The target was a DUF1801 domain-containing protein from Micrococcaceae, or possibly one domain of it.

Target sequence: MATIADIRVIAAALPQLEEGIGGYGSGAKWSVPRGMVIWRRPLGKADTKRLVDQGQPVPRGEIYAVRTASEIAKKELIDAFGELFFDIQHLTGTDIVLFHLEHIKIDQLREVIIEGWLARVSSTTANAWRETLPGQ

Starting nanobody, numbered sequentially along the chain: EVQLVESGGGLVQAGGSLRLSCAASGSISGFSRARWYRQAPGKQRELVASILILGLTIYVDSVKGRFTISRDNAENTLYLQMNSLKPEDTAVYYCWDDPDPPNGIYYWGQGTQVTVSS

Backbone model:
């Protein structure tokens, strides 16, 4: 089970990833100059209505969004961990996946934040960071 | 320029095991986001397994518990350990690597044949 404090620890290790407050009262977000990587993203009334109209359960709890490498990468996460990662109609066709912060393991959280961060930084930044990893 | 070469394929009886290897060469910093795909005759190429940047693994349901993806970046090699093989696992297996995800440039291997007989 992960918390917002775990996001902060992970983000502190990633260059250029800065904590901020999302607009529209959505809560915490973490961004690089090229955009948001992970952010609190509760379901709005329109999202909830679409789920109900489609006969789907309405997710509860602490919902966060994270960038993935691609729409294909997003699908892989949902197919493999469908109780944890999910999509909504508003985000169909994007590289953004939703997940339950309180259900994700810390090692999984670290993986998905880094994947989203890599999608939003330069190759120079990414390569410098990779050289700090074990097994170089 | 990265080149990927698979090896370890062959003919094996049902219930047997094979270990596929994929060697990377060229200007490579190791396997980052990597995958194994397979393609049976007359079928579309399908994902088999993925390994993410820090080692989280993803498998399609048909191979879960039987196949293990791994990598050894000191040896620039991606592996697929295939246990409890079934005739439906018969296919050409391809490795795939995205060594620098921000650039979106990825590479395919040429494939290695796996044939599982009853």
């Amino acid at each position: 089970m992960a918390t917002i404090a775990d996001i902060r620890v992970i983000a502190a290790a990633l260059p250029q990833l800065e904590e901020g407050i999302g607009g529209y009262g959505s809560g915490a977000k973490w961004s690089v100059p090229r955009g948001m990587v992970i952010w609190r993203r509760p379901l709005g009334k329109a999202d909830t209505k679409r789920l109900v109209d489609q006969g789907q359960p309405v997710p509860r709890g602490e919902i966060y969004a994270v960038r993935t490498a691609s729409e294909i990468a997003k699908k892989e996460l949902i197919d493999a961990f469908g109780e944890l990662f999910f999509d909504i109609q508003h985000l169909t066709g994007t590289d953004i996946v939703l997940f339950h912060l309180e259900h994700i393991k810390i090692d999984q959280l670290r993986e998905v934040i880094i994947e989203g961060w890599l999608a939003r930084v330069s190759s120079t930044t990414a390569n410098a960071w990779r050289e700090t990893l074990p097994g170089q | 320029e990265v080149q990927l070469v698979e090896s370890g394929g062959g003919l094996v009886q049902a219930g047997g095991s094979l270990r596929l290897s994929c060697a990377a060469s060229g200007s490579i910093s190791g396997f980052s986001r990597a995958r194994w795909y397979r393609q049976a005759p007359g079928k579309q190429r399908e994902l088999v397994a993925s390994i993410l940047i820090l080692g989280l693994t993803i498998y399609v349901d048909s191979v879960k518990g039987r196949f293990t993806i791994s990598r050894d970046n000191a040896e620039n090699t991606l592996y697929l350990q295939m246990n409890s093989l079934k005739p439906e696992d018969t296919a050409v297996y391809y490795c795939w690597d995205d060594p620098d995800p921000p650039n979106g440039i990825y590479y395919w291997g040429q494939g290695t044949q796996v044939t599982v007989s009853s």

All structures and effects on binding were predicted computationally, and none was measured.

The Arg35Tyr/Leu54Ile/Gly55Asn/Ile58Asn mutant was predicted to be strongly deleterious relative to the starting design. In CDR1, Arg35 had formed a salt bridge with target Glu76. In CDR2, the backbone at Leu54 and Gly55 had hydrogen-bonded to target Glu111, and Ile58 had rested on target Ala80. The mutant could not be placed reliably on the target, and no single change could be blamed.

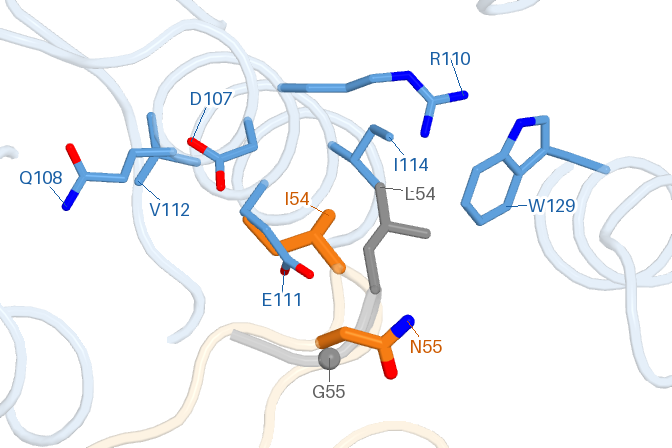
Leu54Ile/Gly55Asn laid onto the earlier pose near target Glu111, Ile114 and Trp129, with old side chains gray, new ones orange and target residues blue. Only one of the repeated predictions is pictured each time, with dashes for its possible hydrogen bonds; the discussion ignores those that don't recur across predictions.

Leu54Met/Gly55Ile/Asp100Ala/Pro102Leu was also predicted to be strongly deleterious, leaving the starting design as the best design so far. In CDR3, Asp100 had bonded to target Ser123 and Arg130, while Pro102 had lain against target Ser123 and Ala126. No dependable pose emerged. Losing the carboxylate or crowding the backbone at the former glycine could each have contributed.

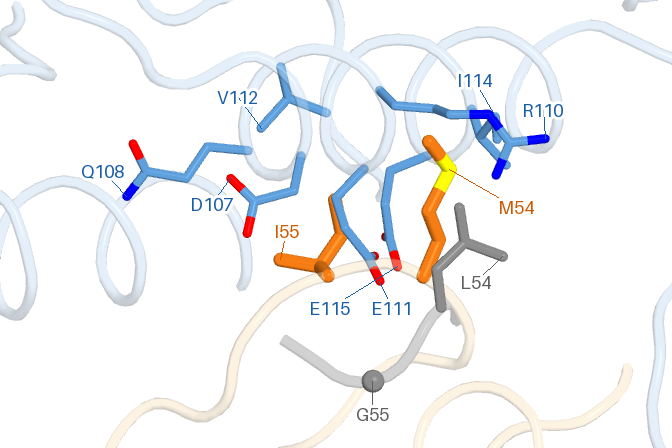
Leu54Met/Gly55Ile laid onto the earlier pose near target Arg110, Glu111 and Ile114.

Shortening two CDR2 side chains, in Leu52Val/Ile53Val, was predicted to be highly deleterious. Leu52 had only grazed target Glu111 and Glu115, whereas Ile53 had made backbone hydrogen bonds to both and packed against target Leu118. Valine may have filled the space less well, but the uncertain model left this unresolved.

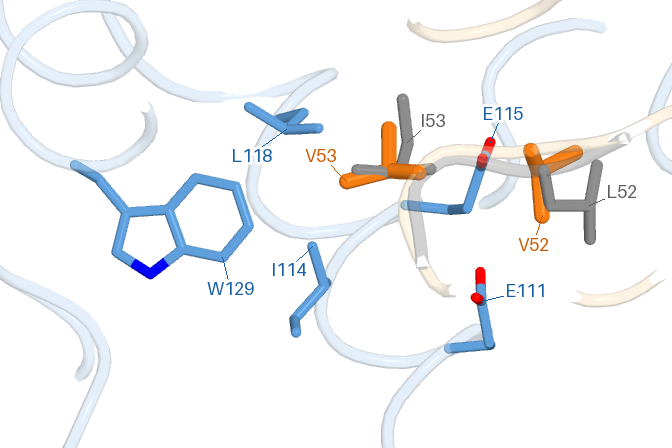
Leu52Val/Ile53Val laid onto the earlier pose near target Glu111, Glu115 and Leu118.

For Gly30Ser/Arg33Tyr in CDR1, the predicted effect was severely deleterious. Gly30 had made no lasting contact, but Arg33 had formed a salt bridge with target Glu115, which neutral tyrosine cannot reproduce. The mutant had no well-defined binding mode.

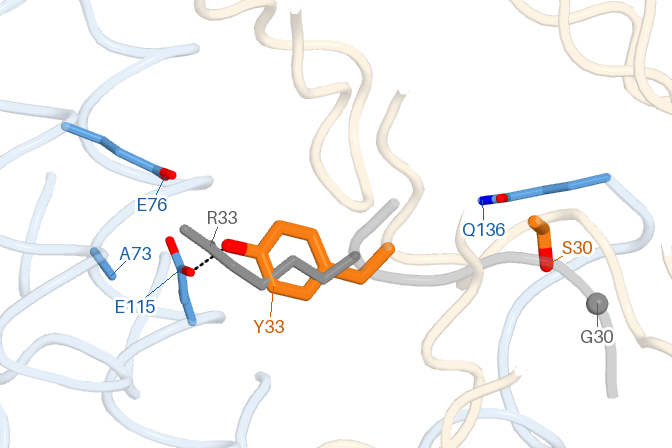
Gly30Ser/Arg33Tyr with target Ala73, Glu76, Glu115 and Gln136.

Arg33Lys/Leu54Tyr was predicted to be deleterious, though less so than the preceding mutants. Lysine preserved the positive charge that had faced target Glu115. Tyrosine put a large ring where Leu54 had nestled against target Arg110, Glu111, Ile114 and Leu133. Retaining the charge was not enough to give this pair a reliable pose.

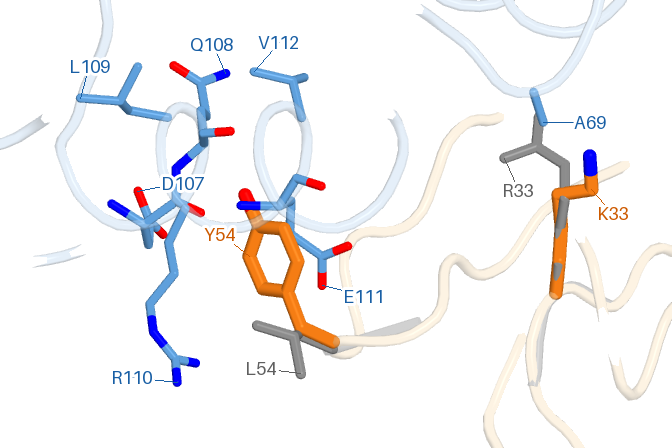
Arg33Lys/Leu54Tyr laid onto the earlier pose near target Ala69, Arg110 and Glu111.

On its own, Arg33Tyr was predicted to be strongly deleterious, so this change could have accounted for the result of Gly30Ser/Arg33Tyr. The salt bridge to target Glu115 was removed, and no convincing complex remained. The contacts did not show whether the lost charge or the fit of the phenol ring was responsible.

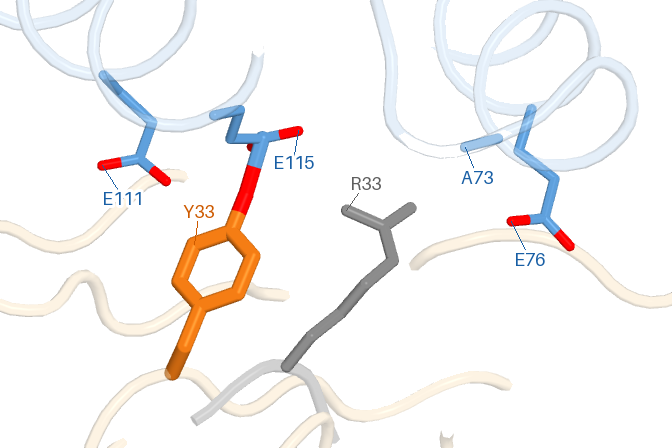
Arg33Tyr with target Glu76, Glu111 and Glu115.

The Leu56Glu/Asn103His mutant was predicted to be highly deleterious. Leu56 in CDR2 had packed against target Phe81 and Glu111, its backbone bonding to the latter, and Asn103 in CDR3 had hydrogen-bonded to target Ser123. The new pose was uncertain, but a carboxylate beside target Glu111 would plausibly be repelled.

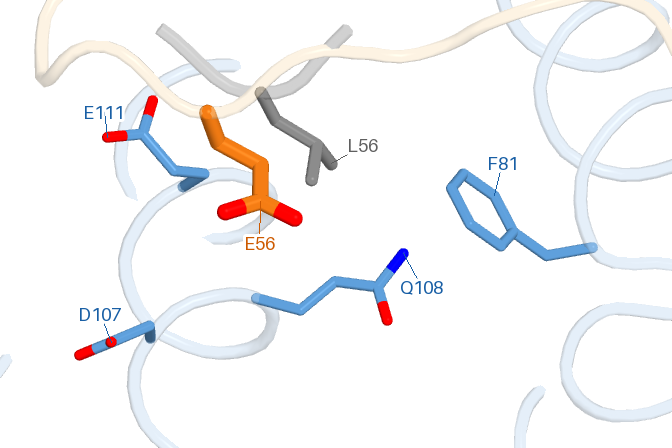
Leu56Glu with target Phe81, Asp107, Gln108 and Glu111.

Introducing two phenylalanines, in Arg33Phe/Leu54Phe, was predicted to be strongly deleterious. One replaced the partner of target Glu115, and the other replaced the leucine lying against target Ile114 and Leu133. Without a trustworthy pose, their effects could not be separated.

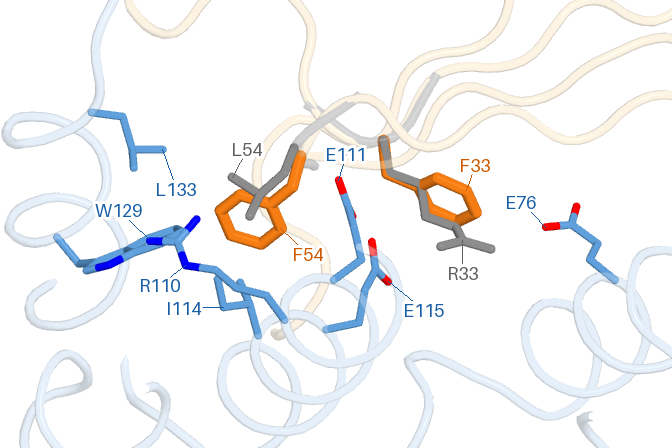
Arg33Phe/Leu54Phe laid onto the earlier pose near target Ile114, Glu115 and Leu133.

Arg33Gln/Leu54Ile was likewise predicted to be severely deleterious and could not be positioned with confidence. Glutamine is polar but offers target Glu115 no opposing charge. Isoleucine branches closer to the backbone than leucine, which may have disturbed the CDR2 hydrogen bonds to target Glu111.

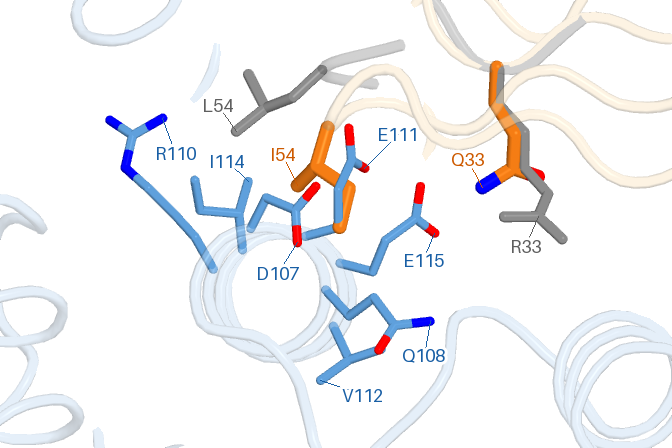
Arg33Gln/Leu54Ile laid onto the earlier pose near target Glu111, Ile114 and Glu115.

The prediction for Arg33Ala/Ile53Arg/Leu56Ser/Asn103Gly was strongly deleterious. Three changes trimmed side chains that had reached target Glu115, Phe81 and Ser123, while Ile53Arg put a charge beside hydrophobic target Leu118. Any of these might explain why no clear binding mode was found.

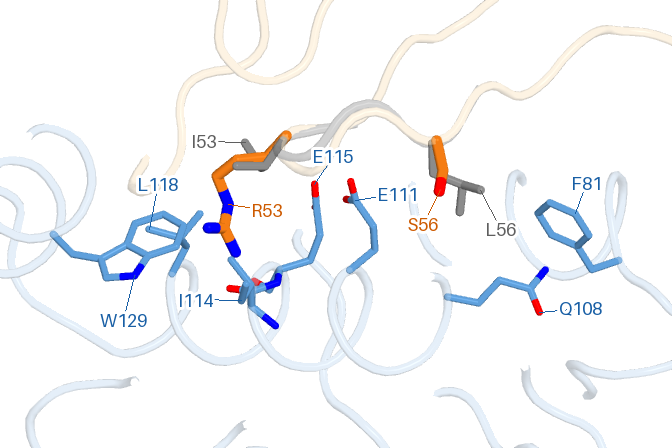
Ile53Arg/Leu56Ser laid onto the earlier pose near target Phe81, Glu111 and Leu118.

Leu54His alone was predicted to be highly deleterious. Leucine had packed against target Ile114 and Leu133 as well as Arg110 and Glu111, whereas the histidine mutant had no reliable pose. This suggested that the partly hydrophobic site suited an aliphatic chain better than a rigid, polar ring, consistent with the tyrosine mutant.

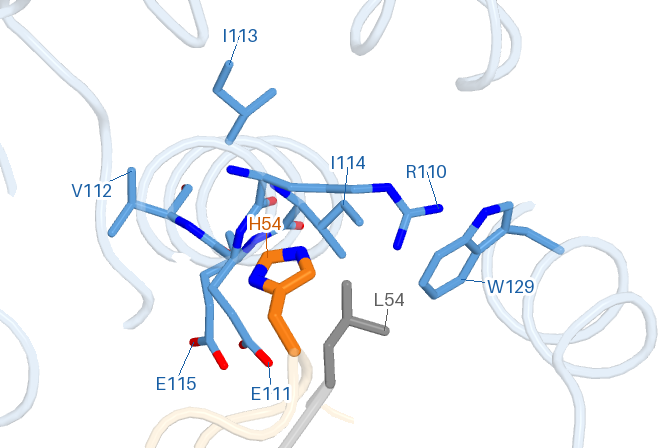
Leu54His laid onto the earlier pose near target Glu111, Ile114 and Trp129.

Arg35Tyr/Gly55Tyr was predicted to be strongly deleterious. It removed the salt bridge to target Glu76 and added bulk where the Gly55 backbone had bonded to target Glu111. The model was inconclusive about the new contacts, although glycine can adopt loop conformations that would strain other residues.

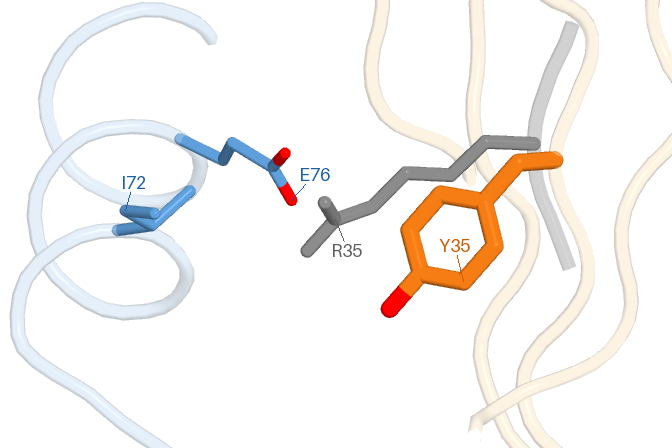
Arg35Tyr with target Ile72 and Glu76.

With Arg35Leu/Ser50Asn/Leu56Met/Asn103Val, the predicted effect was severely deleterious. Arg35 and the CDR2 residue Ser50 had both bonded to target Glu76, so both of its polar partners changed together. The residues that had met target Phe81 and Ser123 changed too. No dependable complex resulted, perhaps partly because leucine could not offset the charge of target Glu76.

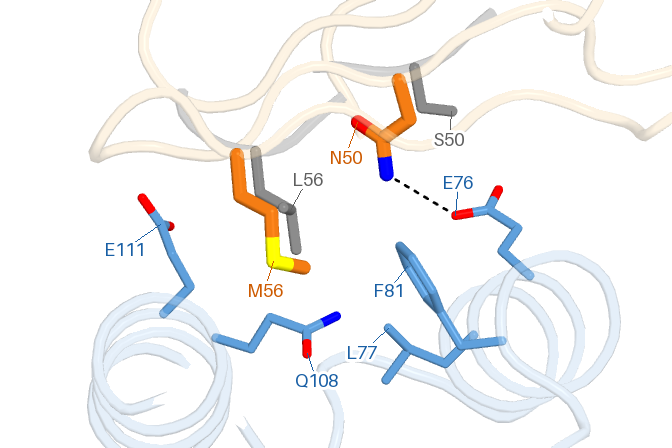
Ser50Asn/Leu56Met with target Glu76, Phe81 and Glu111.

Leu54Met/Asn103Ser was predicted to be beneficial and replaced the starting design as the best design so far. Met54 kept the backbone hydrogen bond to target Glu111 and the packing against target Glu111, Ile114 and Leu133, while exchanging target Arg110 for Trp129. Ser103 only brushed target Ser123, to which asparagine had hydrogen-bonded. Elsewhere, binder Arg33 and Leu52 gained packing against target Glu115 and Glu111, respectively, and Leu56 lost target Phe81. The flexible methionine may have fitted the hydrophobic patch better, but it was not tested alone, and it had not rescued the earlier mutant that contained it.

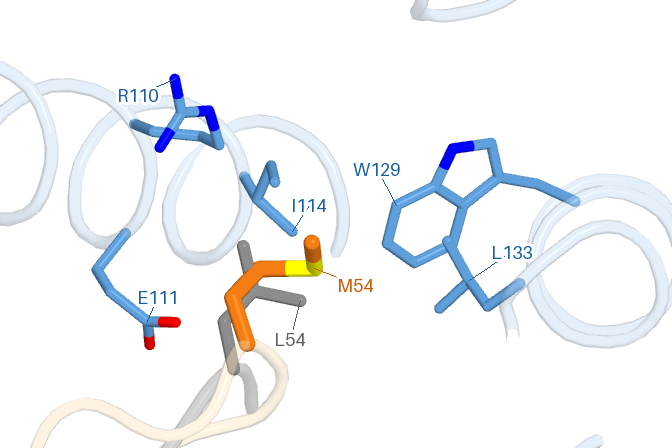
Leu54Met with target Arg110, Glu111, Ile114, Trp129 and Leu133.

Added to this design, Ser29Phe was predicted to be beneficial, and the mutant became the best design so far. The CDR1 serine had made no steady contact, whereas phenylalanine lay against target Asn127, Arg130 and Glu131. Binder Ser32 regained its hydrogen bond to target Arg130, although Met54 lost target Leu133 and Pro102 lost target Val121. The ring probably helped by extending the interface, since even polar helix residues offer carbon-rich stems for packing.

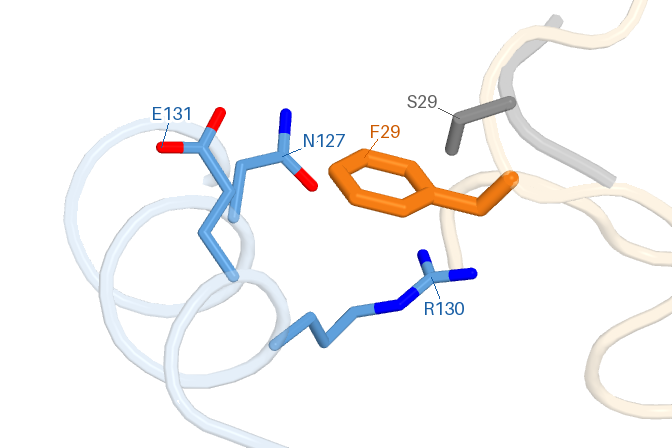
Ser29Phe with target Asn127, Arg130 and Glu131.

Pro102Ala was predicted to be deleterious against that background and was not retained. Proline had contacted target Leu118, Ser122, Ser123 and Ala126, but alanine reached only target Ala119. Binder Ile53 shifted from target Arg130 to Ile114 and Trp129, and Arg33 gained a salt bridge with target Glu76. In this setting, those gains apparently did not offset the lost packing or the loop stiffness supplied by proline.

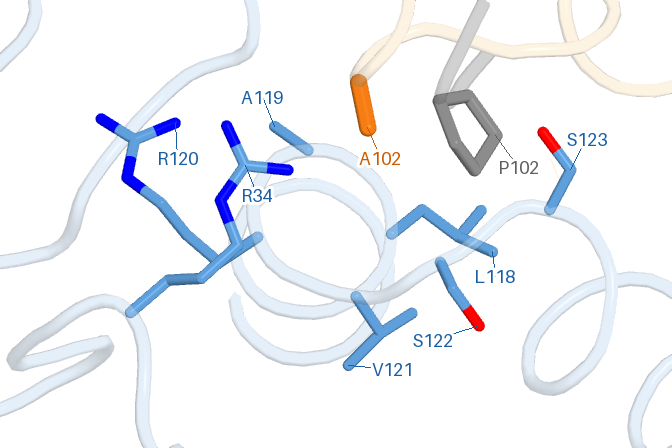
Pro102Ala with target Leu118, Ala119, Ser122 and Ser123.

Phe29Ser/Leu52Gly/Met54Leu/Pro102Arg was predicted to be strongly deleterious relative to the best design so far. It restored two starting residues, giving up the aromatic contact around target Arg130 and the methionine against target Trp129. It also removed the Leu52 side chain from target Glu111 and Glu115 and put a long, charged residue where proline had met target Leu118. The pose was too uncertain to apportion the loss.

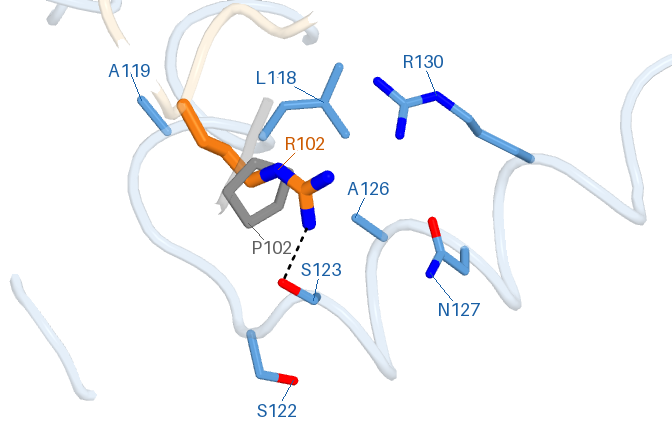
Pro102Arg with target Leu118, Ser123, Ala126 and Arg130.

Arg33Phe/Asp98Gln/Pro102Ala/Ser103Asn was predicted to be beneficial and was carried forward. Phe33 gave up the salt bridge to target Glu115 but still packed against that residue and also reached target Leu118. In CDR3, Gln98 lightly touched target Ala69, where aspartate had made no steady contact, and Asn103 skimmed target Ser123 as serine had. Ala102 again traded the contacts of proline for target Ala119. Binder Ile53 again moved from target Arg130 to Ile114 and Trp129, and Ile58 gained packing against target Glu76.

The salt bridge at binder position 33 was therefore dispensable in this combination. Phe33 may have compensated for the contact with target Leu118 that Ala102 gave up, and removing the charge of Asp98 may have suited the loss of Arg33. Neither idea was tested in isolation. Both Arg33Phe and Pro102Ala had appeared in deleterious mutants, which suggested that their effects depended on the surrounding residues.

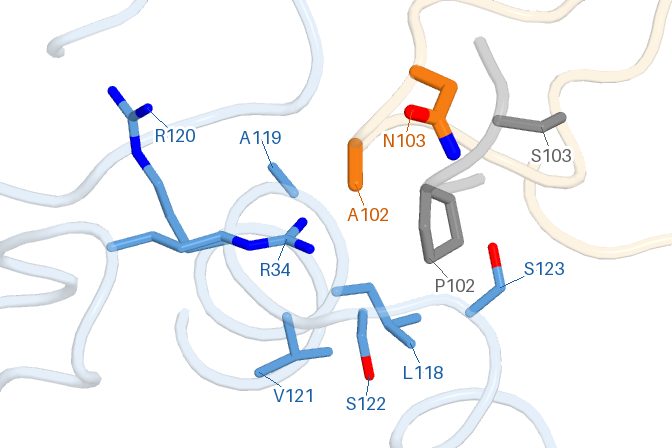
Pro102Ala/Ser103Asn with target Leu118, Ala119, Ser122 and Ser123.

This mutant was the best design overall and was predicted to be far better than the starting nanobody, with a confidently modelled interface. It carried Ser29Phe/Arg33Phe/Leu54Met/Asp98Gln/Pro102Ala, position 103 having returned to asparagine.

Final sequence: EVQLVESGGGLVQAGGSLRLSCAASGSIFGFSFARWYRQAPGKQRELVASILIMGLTIYVDSVKGRFTISRDNAENTLYLQMNSLKPEDTAVYYCWDQPDPANGIYYWGQGTQVTVSS

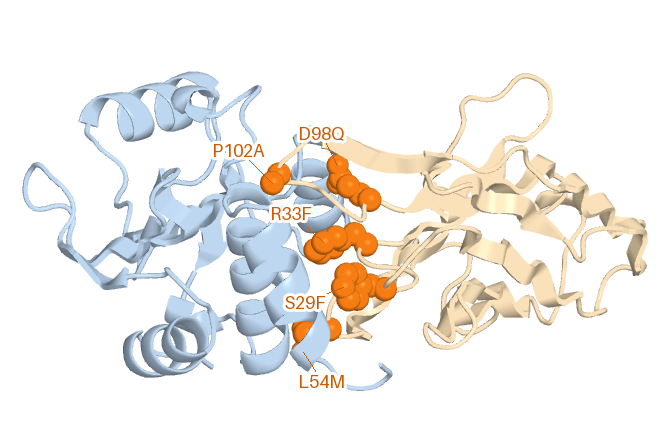
The whole final complex, with the target pale blue, the binder pale orange and side chains that differ from the start shown as orange spheres.

The predictions favored a binder whose CDR2 backbone, at positions 53 to 56, hydrogen-bonded to target Glu111. Aliphatic side chains supported this anchor, with Ile53 and Met54 covering target Ile114 and Trp129, and Leu52 and Leu56 lying against target Glu111. Target Glu76 was met by the positive charge of binder Arg35 and the hydroxyl of Ser50, flanked by framework Leu47 and by Ile58, which also reached target Phe81. Target Arg130 was engaged by binder Ser32, the Pro99 backbone and an aromatic ring at position 29, the only change shown to be beneficial by itself. Binder Phe33, Pro101 and a small residue at position 102 together covered target Leu118 and Ala119.

The predictions disfavored histidine at binder position 54 and, in the starting design, tyrosine at position 33. Alanine at position 102 was favored only with accompanying changes. More tentatively, because these changes came only in combination, they argued against aromatic or β-branched residues at binder position 54, any replacement of Gly55 or Arg35, shorter side chains at positions 52 and 53, and charged residues at positions 53 and 56.